# Designing a minibinder against a 4,5-dioxygenase

An arginine in a loop of the target, a 4,5-dioxygenase from Pseudomonadota, meets three side chains of a 73-residue minibinder at the outset. All structures and outcomes here come from computational predictions of the interface, not from measurements.

Target sequence: MTSSDIATITGWHAHVYFDASSRDAAWAFRETIERRFGASVQLGRFHERLVGPHPTWSYQIAFEPTQFADVVPWLVLHHGALDVFLHPNTGDELRDHRDAAAWIGRSYTLNLDALTP

Starting binder: QELAGQDPERVARDLPIGRFFLAIEEPPTIDDANQAIADAIDEYEEETGRPYAELSPEEQAIVRYFKRKLLAR

Predicted structure:
Amino acid sequence: MTSSDIATITGWHAHVYFDASSRDAAWAFRETIERRFGASVQLGRFHERLVGPHPTWSYQIAFEPTQFADVVPWLVLHHGALDVFLHPNTGDELRDHRDAAAWIGRSYTLNLDALTP
Amino acid sequence: QELAGQDPERVARDLPIGRFFLAIEEPPTIDDANQAIADAIDEYEEETGRPYAELSPEEQAIVRYFKRKLLAR
Repeated sequence: MTSSDIATITGWHAHVYFDASSRDAAWAFRETIERRFGASVQLGRFHERLVGPHPTWSYQIAFEPTQFADVVPWLVLHHGALDVFLHPNTGDELRDHRDAAAWIGRSYTLNLDALTP
Repeated sequence: QELAGQDPERVARDLPIGRFFLAIEEPPTIDDANQAIADAIDEYEEETGRPYAELSPEEQAIVRYFKRKLLAR
């Protein structure tokens, strides 16, 4: 892990992981996030298919570094049984997902081949 | 294969799935490309009512073309 330069972080992604059995909980959580944060975050589509490196179904929460202290503690306290993959955006996508990964709940093995040219 | 010699983007203009992929602006990152591809597939299913799994061989070839184009960074 190579990051001691916080200034390289231009944004953050949190991916809420779910599957068929947790779909309703994941959707309800997404609605709660939208109500709590509104335009302070960008919510991706609710994907009931595998996307990129993510090994389960998911949706993305994108937010600016200035929102980190509001968003991340809230996710830590409210994720329940859902698992969340958190990573910075530094311009090095493989490093961001592999080395700078943070997990709220369980961790998963990512399909990192999805991030290589 | 199904597109042998044909311009895939010209073929895509005549196919519902192709139009959703044609609307994707060049994503700046591979992560954005992966999200845009998934979004296009979801939008296709929502708007047409047709399952992505039931695409014809020609439609599948168009999707493969766009995935390669968008992810070749």

That arginine is target Arg49, which forms salt bridges with binder Asp42 and Glu45 and rests against binder Ile41. Nearby, target Arg45 pairs with binder Glu43 and Glu46. These binder residues all lie in helix 3, whose first turns reach target His13, Glu93 and Ala114. Every mutation below is made in the binder, on the best design so far.

1. Does changing aspartate 39 to glutamate give a stronger binder than the starting design? Result: No, it is predicted to be far weaker. Asp39, in helix 3, lies against target Arg45 and hydrogen-bonds to target His47. With glutamate, no reliable complex is predicted. The charge is unchanged, so the extra methylene may fit poorly here.

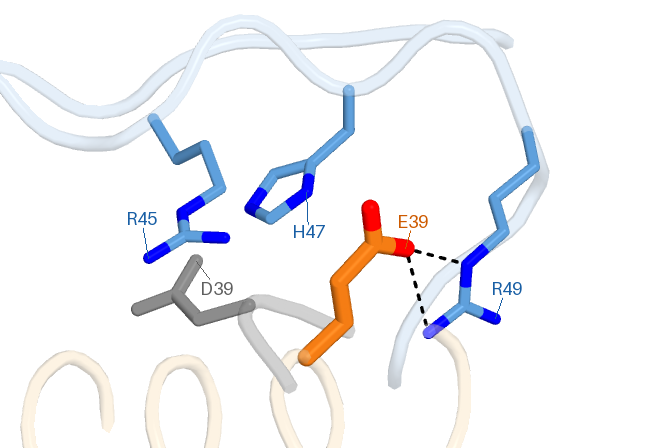
Aspartate 39 to glutamate beside target Arg45, His47 and Arg49, with the old side chain gray, the new one orange and target residues blue. Here and below, any dashes link polar atoms that lie close in one sampled model; only those that persist from model to model count as bonds in the text.

2. Is complex formation favoured or disfavoured by glutamine 35 to methionine, aspartate 39 to glutamate and arginine 73 to leucine? Result: Strongly disfavoured, in the prediction. Gln35 in helix 3 and the terminal Arg73 only graze the target, and the variant cannot be placed with confidence. Glu39 was harmful alone and could account for the loss, leaving the other two mutations unjudged.

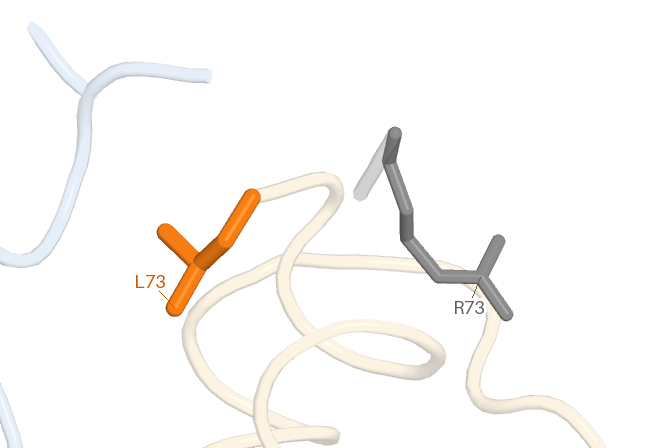
Arginine 73 to leucine, overlaid on the earlier design's pose, with no target residue near enough to draw.

3. Would glutamine 35 to arginine, isoleucine 41 to lysine and aspartate 42 to phenylalanine be a step backward? Result: Yes, predicted binding worsens greatly. No dependable binding arrangement emerges. Together these mutations remove an acidic partner of target Arg49 and add two positive charges to helix 3, which probably suits the target's arginine-bearing loop poorly.

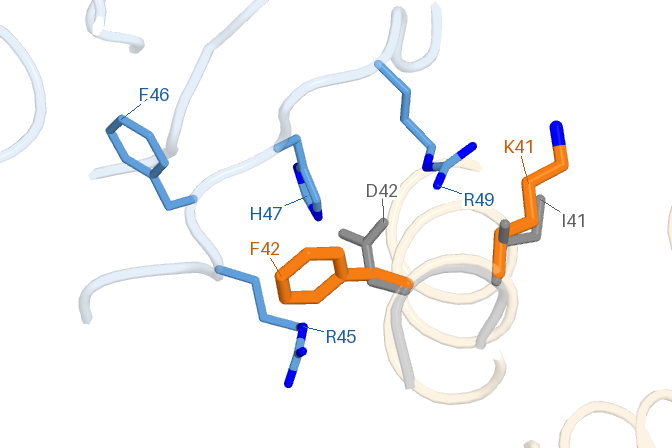
Aspartate 42 to phenylalanine and isoleucine 41 to lysine, overlaid on the earlier pose near target Arg45, His47 and Arg49.

4. Is tyrosine 52 to arginine likely to make the binder stickier toward the target? Result: No, it is expected to be much less sticky. Tyr52 sits in a binder loop, brushing target Arg49. The variant's position on the target is uncertain, but repulsion between the two arginines is a plausible cause.

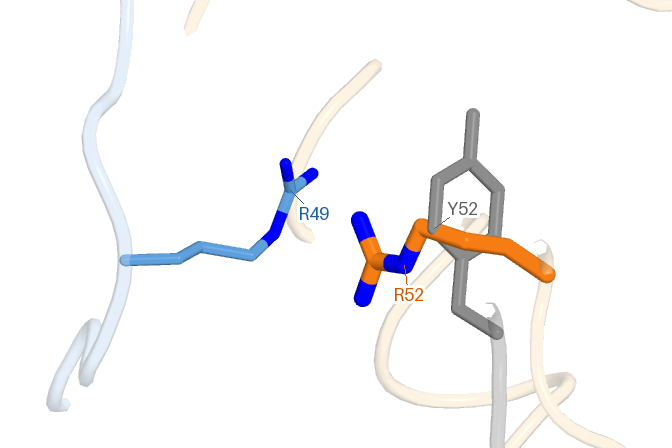
Tyrosine 52 to arginine, with target Arg49.

5. Do glutamine 35 to glycine, isoleucine 41 to tryptophan and tyrosine 52 to lysine render the binder less effective? Result: Yes, its computed binding is far poorer. No convincing complex is found. Glycine may loosen helix 3, tryptophan may crowd target Arg49, and lysine may repel it, but this trial cannot separate those effects.

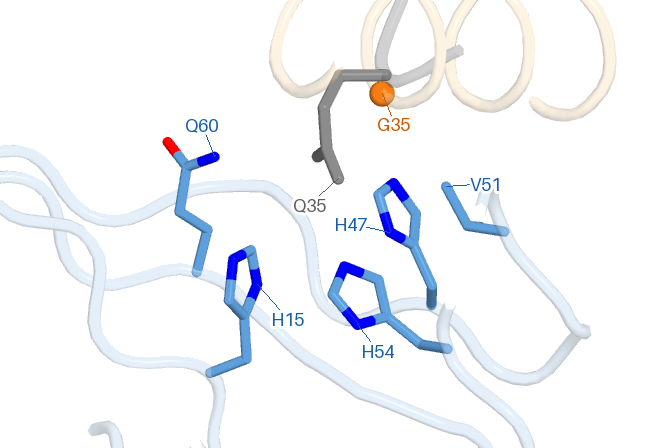
Glutamine 35 to glycine, with target His15, His47, Val51, His54 and Gln60.

6. Is the asparagine 34 to histidine variant a stronger binder than the best design so far? Result: Yes, it is predicted to be stronger. Asn34, in helix 3, rests on target Gly52 and hydrogen-bonds to the backbone of target Ala114. Histidine keeps both contacts and also packs against Ala114, so its ring seems to add surface without sacrificing the polar link. His34 is carried forward.

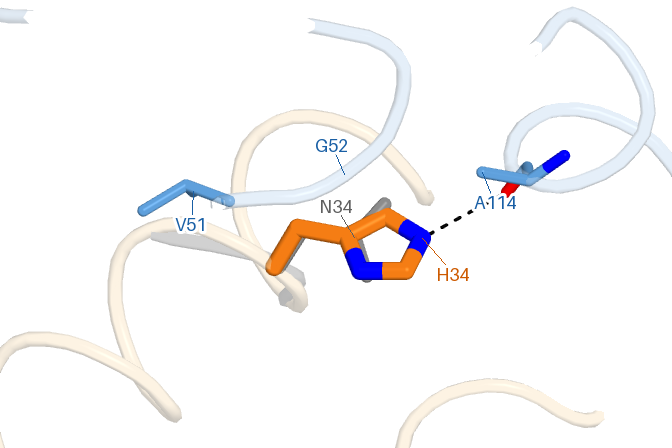
Asparagine 34 to histidine, with target Val51, Gly52 and Ala114.

7. Do aspartate 31 to asparagine, histidine 34 to tyrosine and tyrosine 52 to glutamate favour or disfavour complex formation? Result: They are predicted to favour it. In helix 3, Asn31 removes a negative charge close to target Glu93, keeps the backbone hydrogen bond to it, and trades a hydrogen bond with target His13 for one with target Gln60. Tyr34 preserves the histidine's contacts, while Glu52 gains a salt bridge to target Arg49. Binder Ile30, Gln35 and Leu71 now pack against target Glu93, Gln60 and Pro117 respectively, as binder Thr29 eases off Glu93. Better charge matching may explain the gain, though no single mutation can be credited. All three are carried forward.

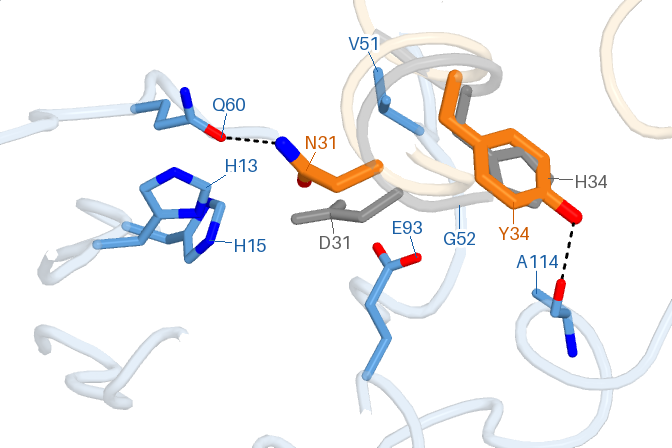
Aspartate 31 to asparagine and histidine 34 to tyrosine, with target His13, Gly52, Gln60, Glu93 and Ala114.

8. Would alanine 38 to glutamine, glutamate 43 to glycine and glutamate 52 to aspartate set this binder back? Result: Yes, modelled binding worsens sharply. Ala38, in helix 3, fits against target His47 and Val51, while Glu43 and Glu52 pair with target Arg45 and Arg49 respectively. The variant has no trustworthy placement. Crowding at 38, a lost charge at 43 and shorter reach at 52 could each contribute.

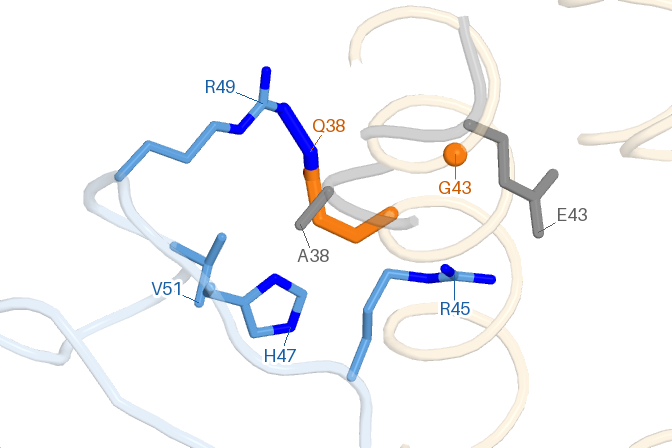
Alanine 38 to glutamine and glutamate 43 to glycine, with target Arg45, His47, Arg49 and Val51.

9. Is tyrosine 34 to isoleucine likely to make the binder stickier? Result: No, it is predicted to be far less sticky. The complex can no longer be modelled reliably. Asparagine, histidine and tyrosine here all hydrogen-bond to the backbone of target Ala114. Isoleucine's branched, nonpolar side chain cannot, which may explain the difference.

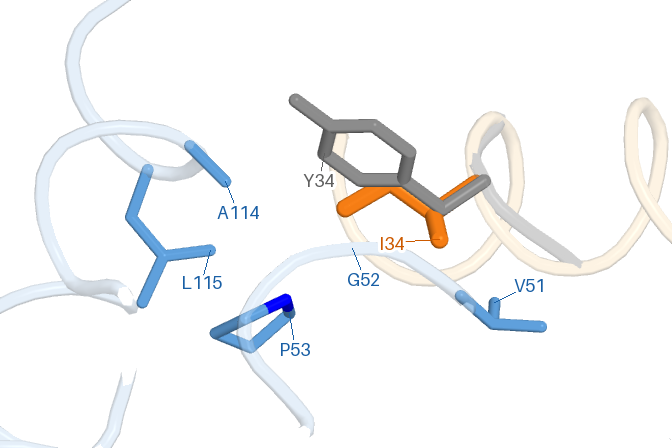
Tyrosine 34 to isoleucine, overlaid on the earlier pose near target Gly52, Ala114 and Leu115.

10. Do threonine 29 to tyrosine, glutamate 52 to glutamine and leucine 71 to lysine make the binder less effective? Result: Yes, it is computed to be much less effective. Thr29, in a loop, skims target Glu93, and Leu71, in helix 4, leans on target Pro117. Neutral glutamine cannot keep Glu52's salt bridge to target Arg49. With no clear binding arrangement, this trial alone does not reveal which change matters.

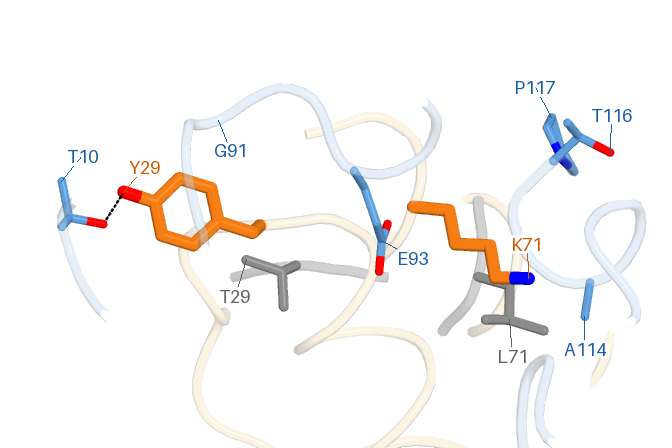
Leucine 71 to lysine and threonine 29 to tyrosine, with target Gly91, Glu93, Ala114 and Pro117.

11. Do glutamine 35 to methionine, glutamate 52 to tryptophan and leucine 71 to tyrosine yield a stronger binder? Result: No, a far weaker one is predicted. Met35 keeps the packing against target Gln60 and adds target His47, but neither Trp52 nor Tyr71 holds a lasting contact. Binder Ile30 also lets go of target Leu115 and Pro117. The lost salt bridge and nonpolar packing probably outweigh the added contact.

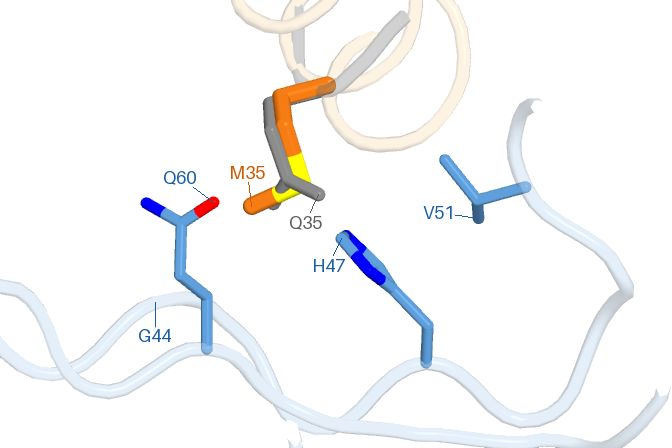
Glutamine 35 to methionine, with target Gly44, His47, Val51 and Gln60.

12. Is complex formation favoured or disfavoured by threonine 29 to tyrosine alone? Result: It is predicted to be heavily disfavoured. Where threonine hardly reaches target Glu93, tyrosine lies against both target Gly91 and Glu93. These contacts do not explain the loss, and they show that touching more of the target need not improve a design.

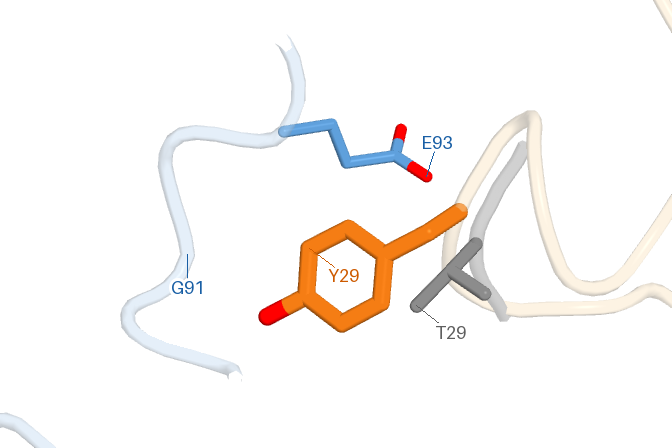
Threonine 29 to tyrosine, with target Gly91 and Glu93.

13. Would aspartate 42 to alanine, glutamate 45 to leucine and leucine 71 to tyrosine be a step backward? Result: Yes, expected binding falls steeply. Two acids that pair with target Arg49 become nonpolar, and the leucine against target Pro117 gives way to a larger ring. No credible complex results. Losing the salt bridges is a likely factor, although Tyr71 may share the responsibility.

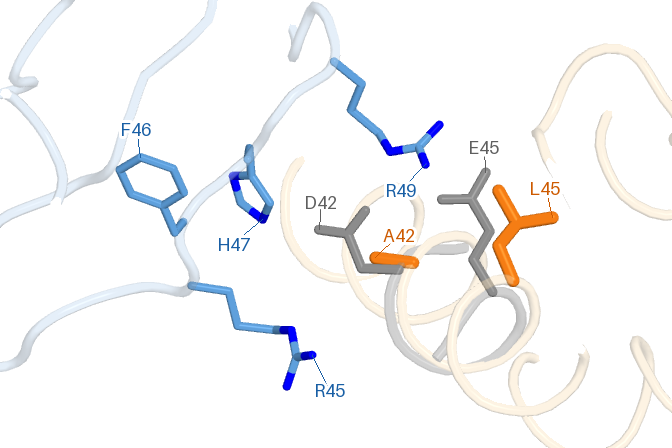
Aspartate 42 to alanine and glutamate 45 to leucine, overlaid on the earlier pose near target Arg45, His47 and Arg49.

14. Is leucine 71 to lysine alone likely to make the binder stickier? Result: No, it is modelled as much less sticky. Lysine makes no persistent target contact, the binder shifts, and binder Ile30 also loses target Pro117. The proline's nonpolar ring appears to suit leucine better than a flexible, charged side chain.

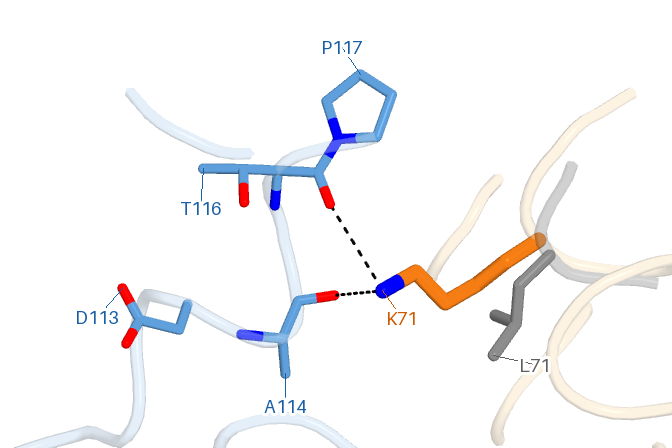
Leucine 71 to lysine, with target Asp113, Ala114, Thr116 and Pro117.

15. Does aspartate 42 to glutamate render the binder less effective? Result: No, it is predicted to be more effective. Asp42 pairs only with target Arg49. Glu42 forms salt bridges with both target Arg45 and Arg49, hydrogen-bonds to target His47, and packs against His47 and Arg49. Binder Gln35 also gains a hydrogen bond to His47, while binder Ala38 loses its packing there and Asp39 its hydrogen bond. The extra methylene apparently lets one acid span the loop. Glu42 is carried forward.

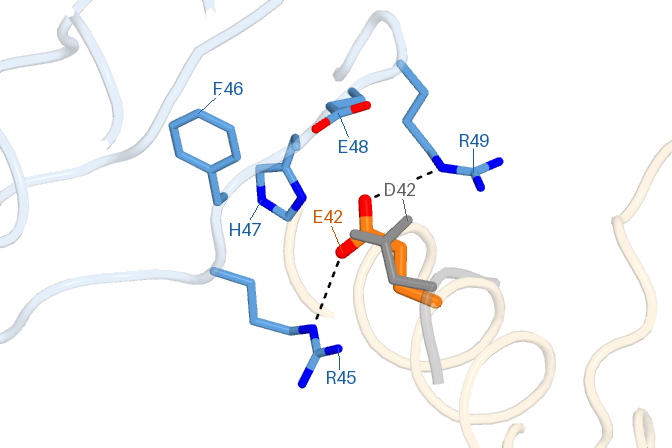
Aspartate 42 to glutamate, with target Arg45, Phe46, His47, Glu48 and Arg49.

16. Is the binder stronger with alanine 38 to threonine, isoleucine 41 to tryptophan and glutamate 45 to threonine? Result: No, computed binding is far weaker. Thr38 keeps target Val51 and adds target His47 and Arg49. Trp41, like isoleucine, only grazes Arg49, and Thr45 gives up the salt bridge to it. Binder Gln35 and Glu42 lose their hydrogen bonds to His47, though Asp39 regains one. The missing bridge and rearranged bonds may both matter.

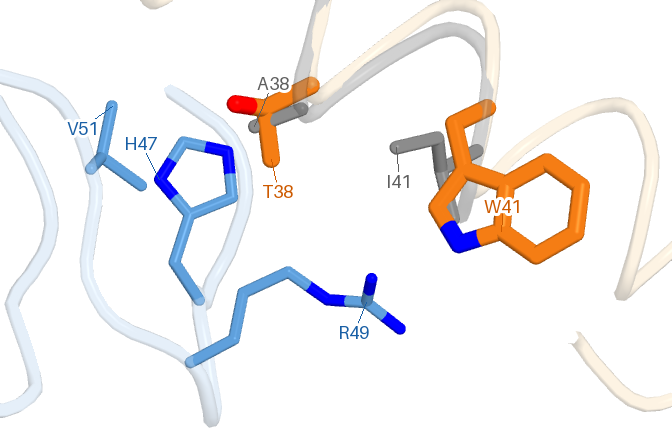
Alanine 38 to threonine and isoleucine 41 to tryptophan, with target His47, Arg49 and Val51.

17. Does asparagine 31 to tyrosine favour or disfavour complex formation? Result: The prediction strongly disfavours it. Tyrosine drops the hydrogen bond to target Gln60, makes one to target His54, and packs against target His15, Pro53 and His54. Its backbone still bonds to target Glu93, and binder Thr29 gains a hydrogen bond there. However, binder Ile30, Gln35 and Ala38 lose contacts with target Pro117, His47 and Val51 respectively, suggesting that the bulky ring unseats helix 3.

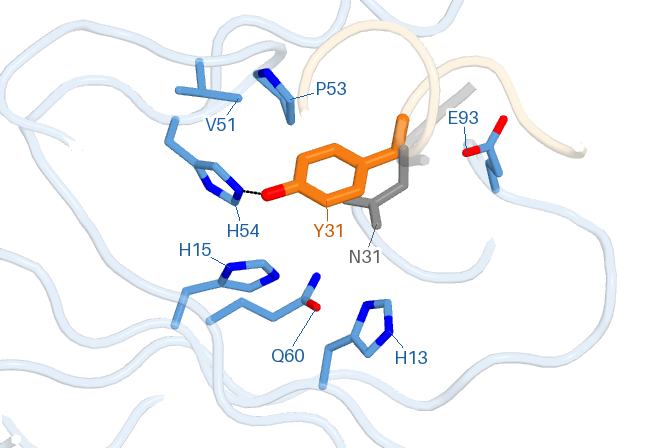
Asparagine 31 to tyrosine, with target His15, Pro53, His54, Gln60 and Glu93.

The best design overall comes from trial 15. It carries aspartate 31 to asparagine, asparagine 34 to tyrosine, aspartate 42 to glutamate and tyrosine 52 to glutamate. Its interface is confidently modelled, and its predicted binding is far better than the starting design's.

Final binder: QELAGQDPERVARDLPIGRFFLAIEEPPTINDAYQAIADAIEEYEEETGRPEAELSPEEQAIVRYFKRKLLAR

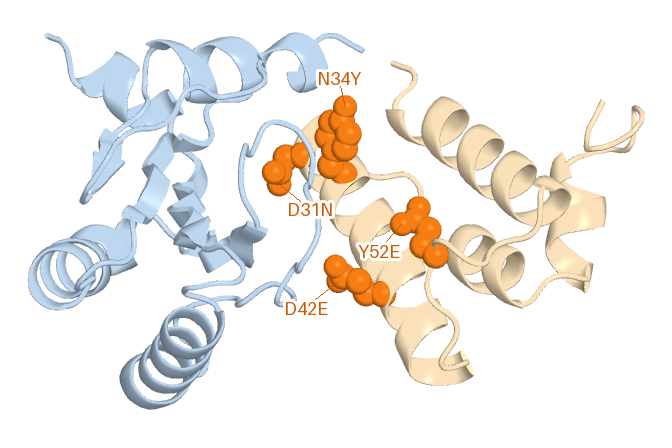
The final complex, with the target pale blue, the binder pale orange and side chains that differ from the start as orange spheres.

Against this target, the predictions favour acidic side chains around the arginine-bearing loop. Binder Glu42 reaches both target Arg45 and Arg49, supported by binder Glu45, Glu46 and Glu52. Length matters as well as charge: glutamate is preferred at binder position 42, but aspartate at 39.

Earlier in helix 3, the favoured design has a compact, neutral amide at 31, a hydrogen-bonding ring at 34, glutamine at 35 and a small alanine at 38, though the choices at 35 and 38 are never tested alone. Nonpolar binder Ile30 and Leu71 cover target Pro117. The predictions argue against adding positive charge or removing acids near target Arg49, and against giving the binder tyrosine at 29 or 31, isoleucine at 34 or lysine at 71.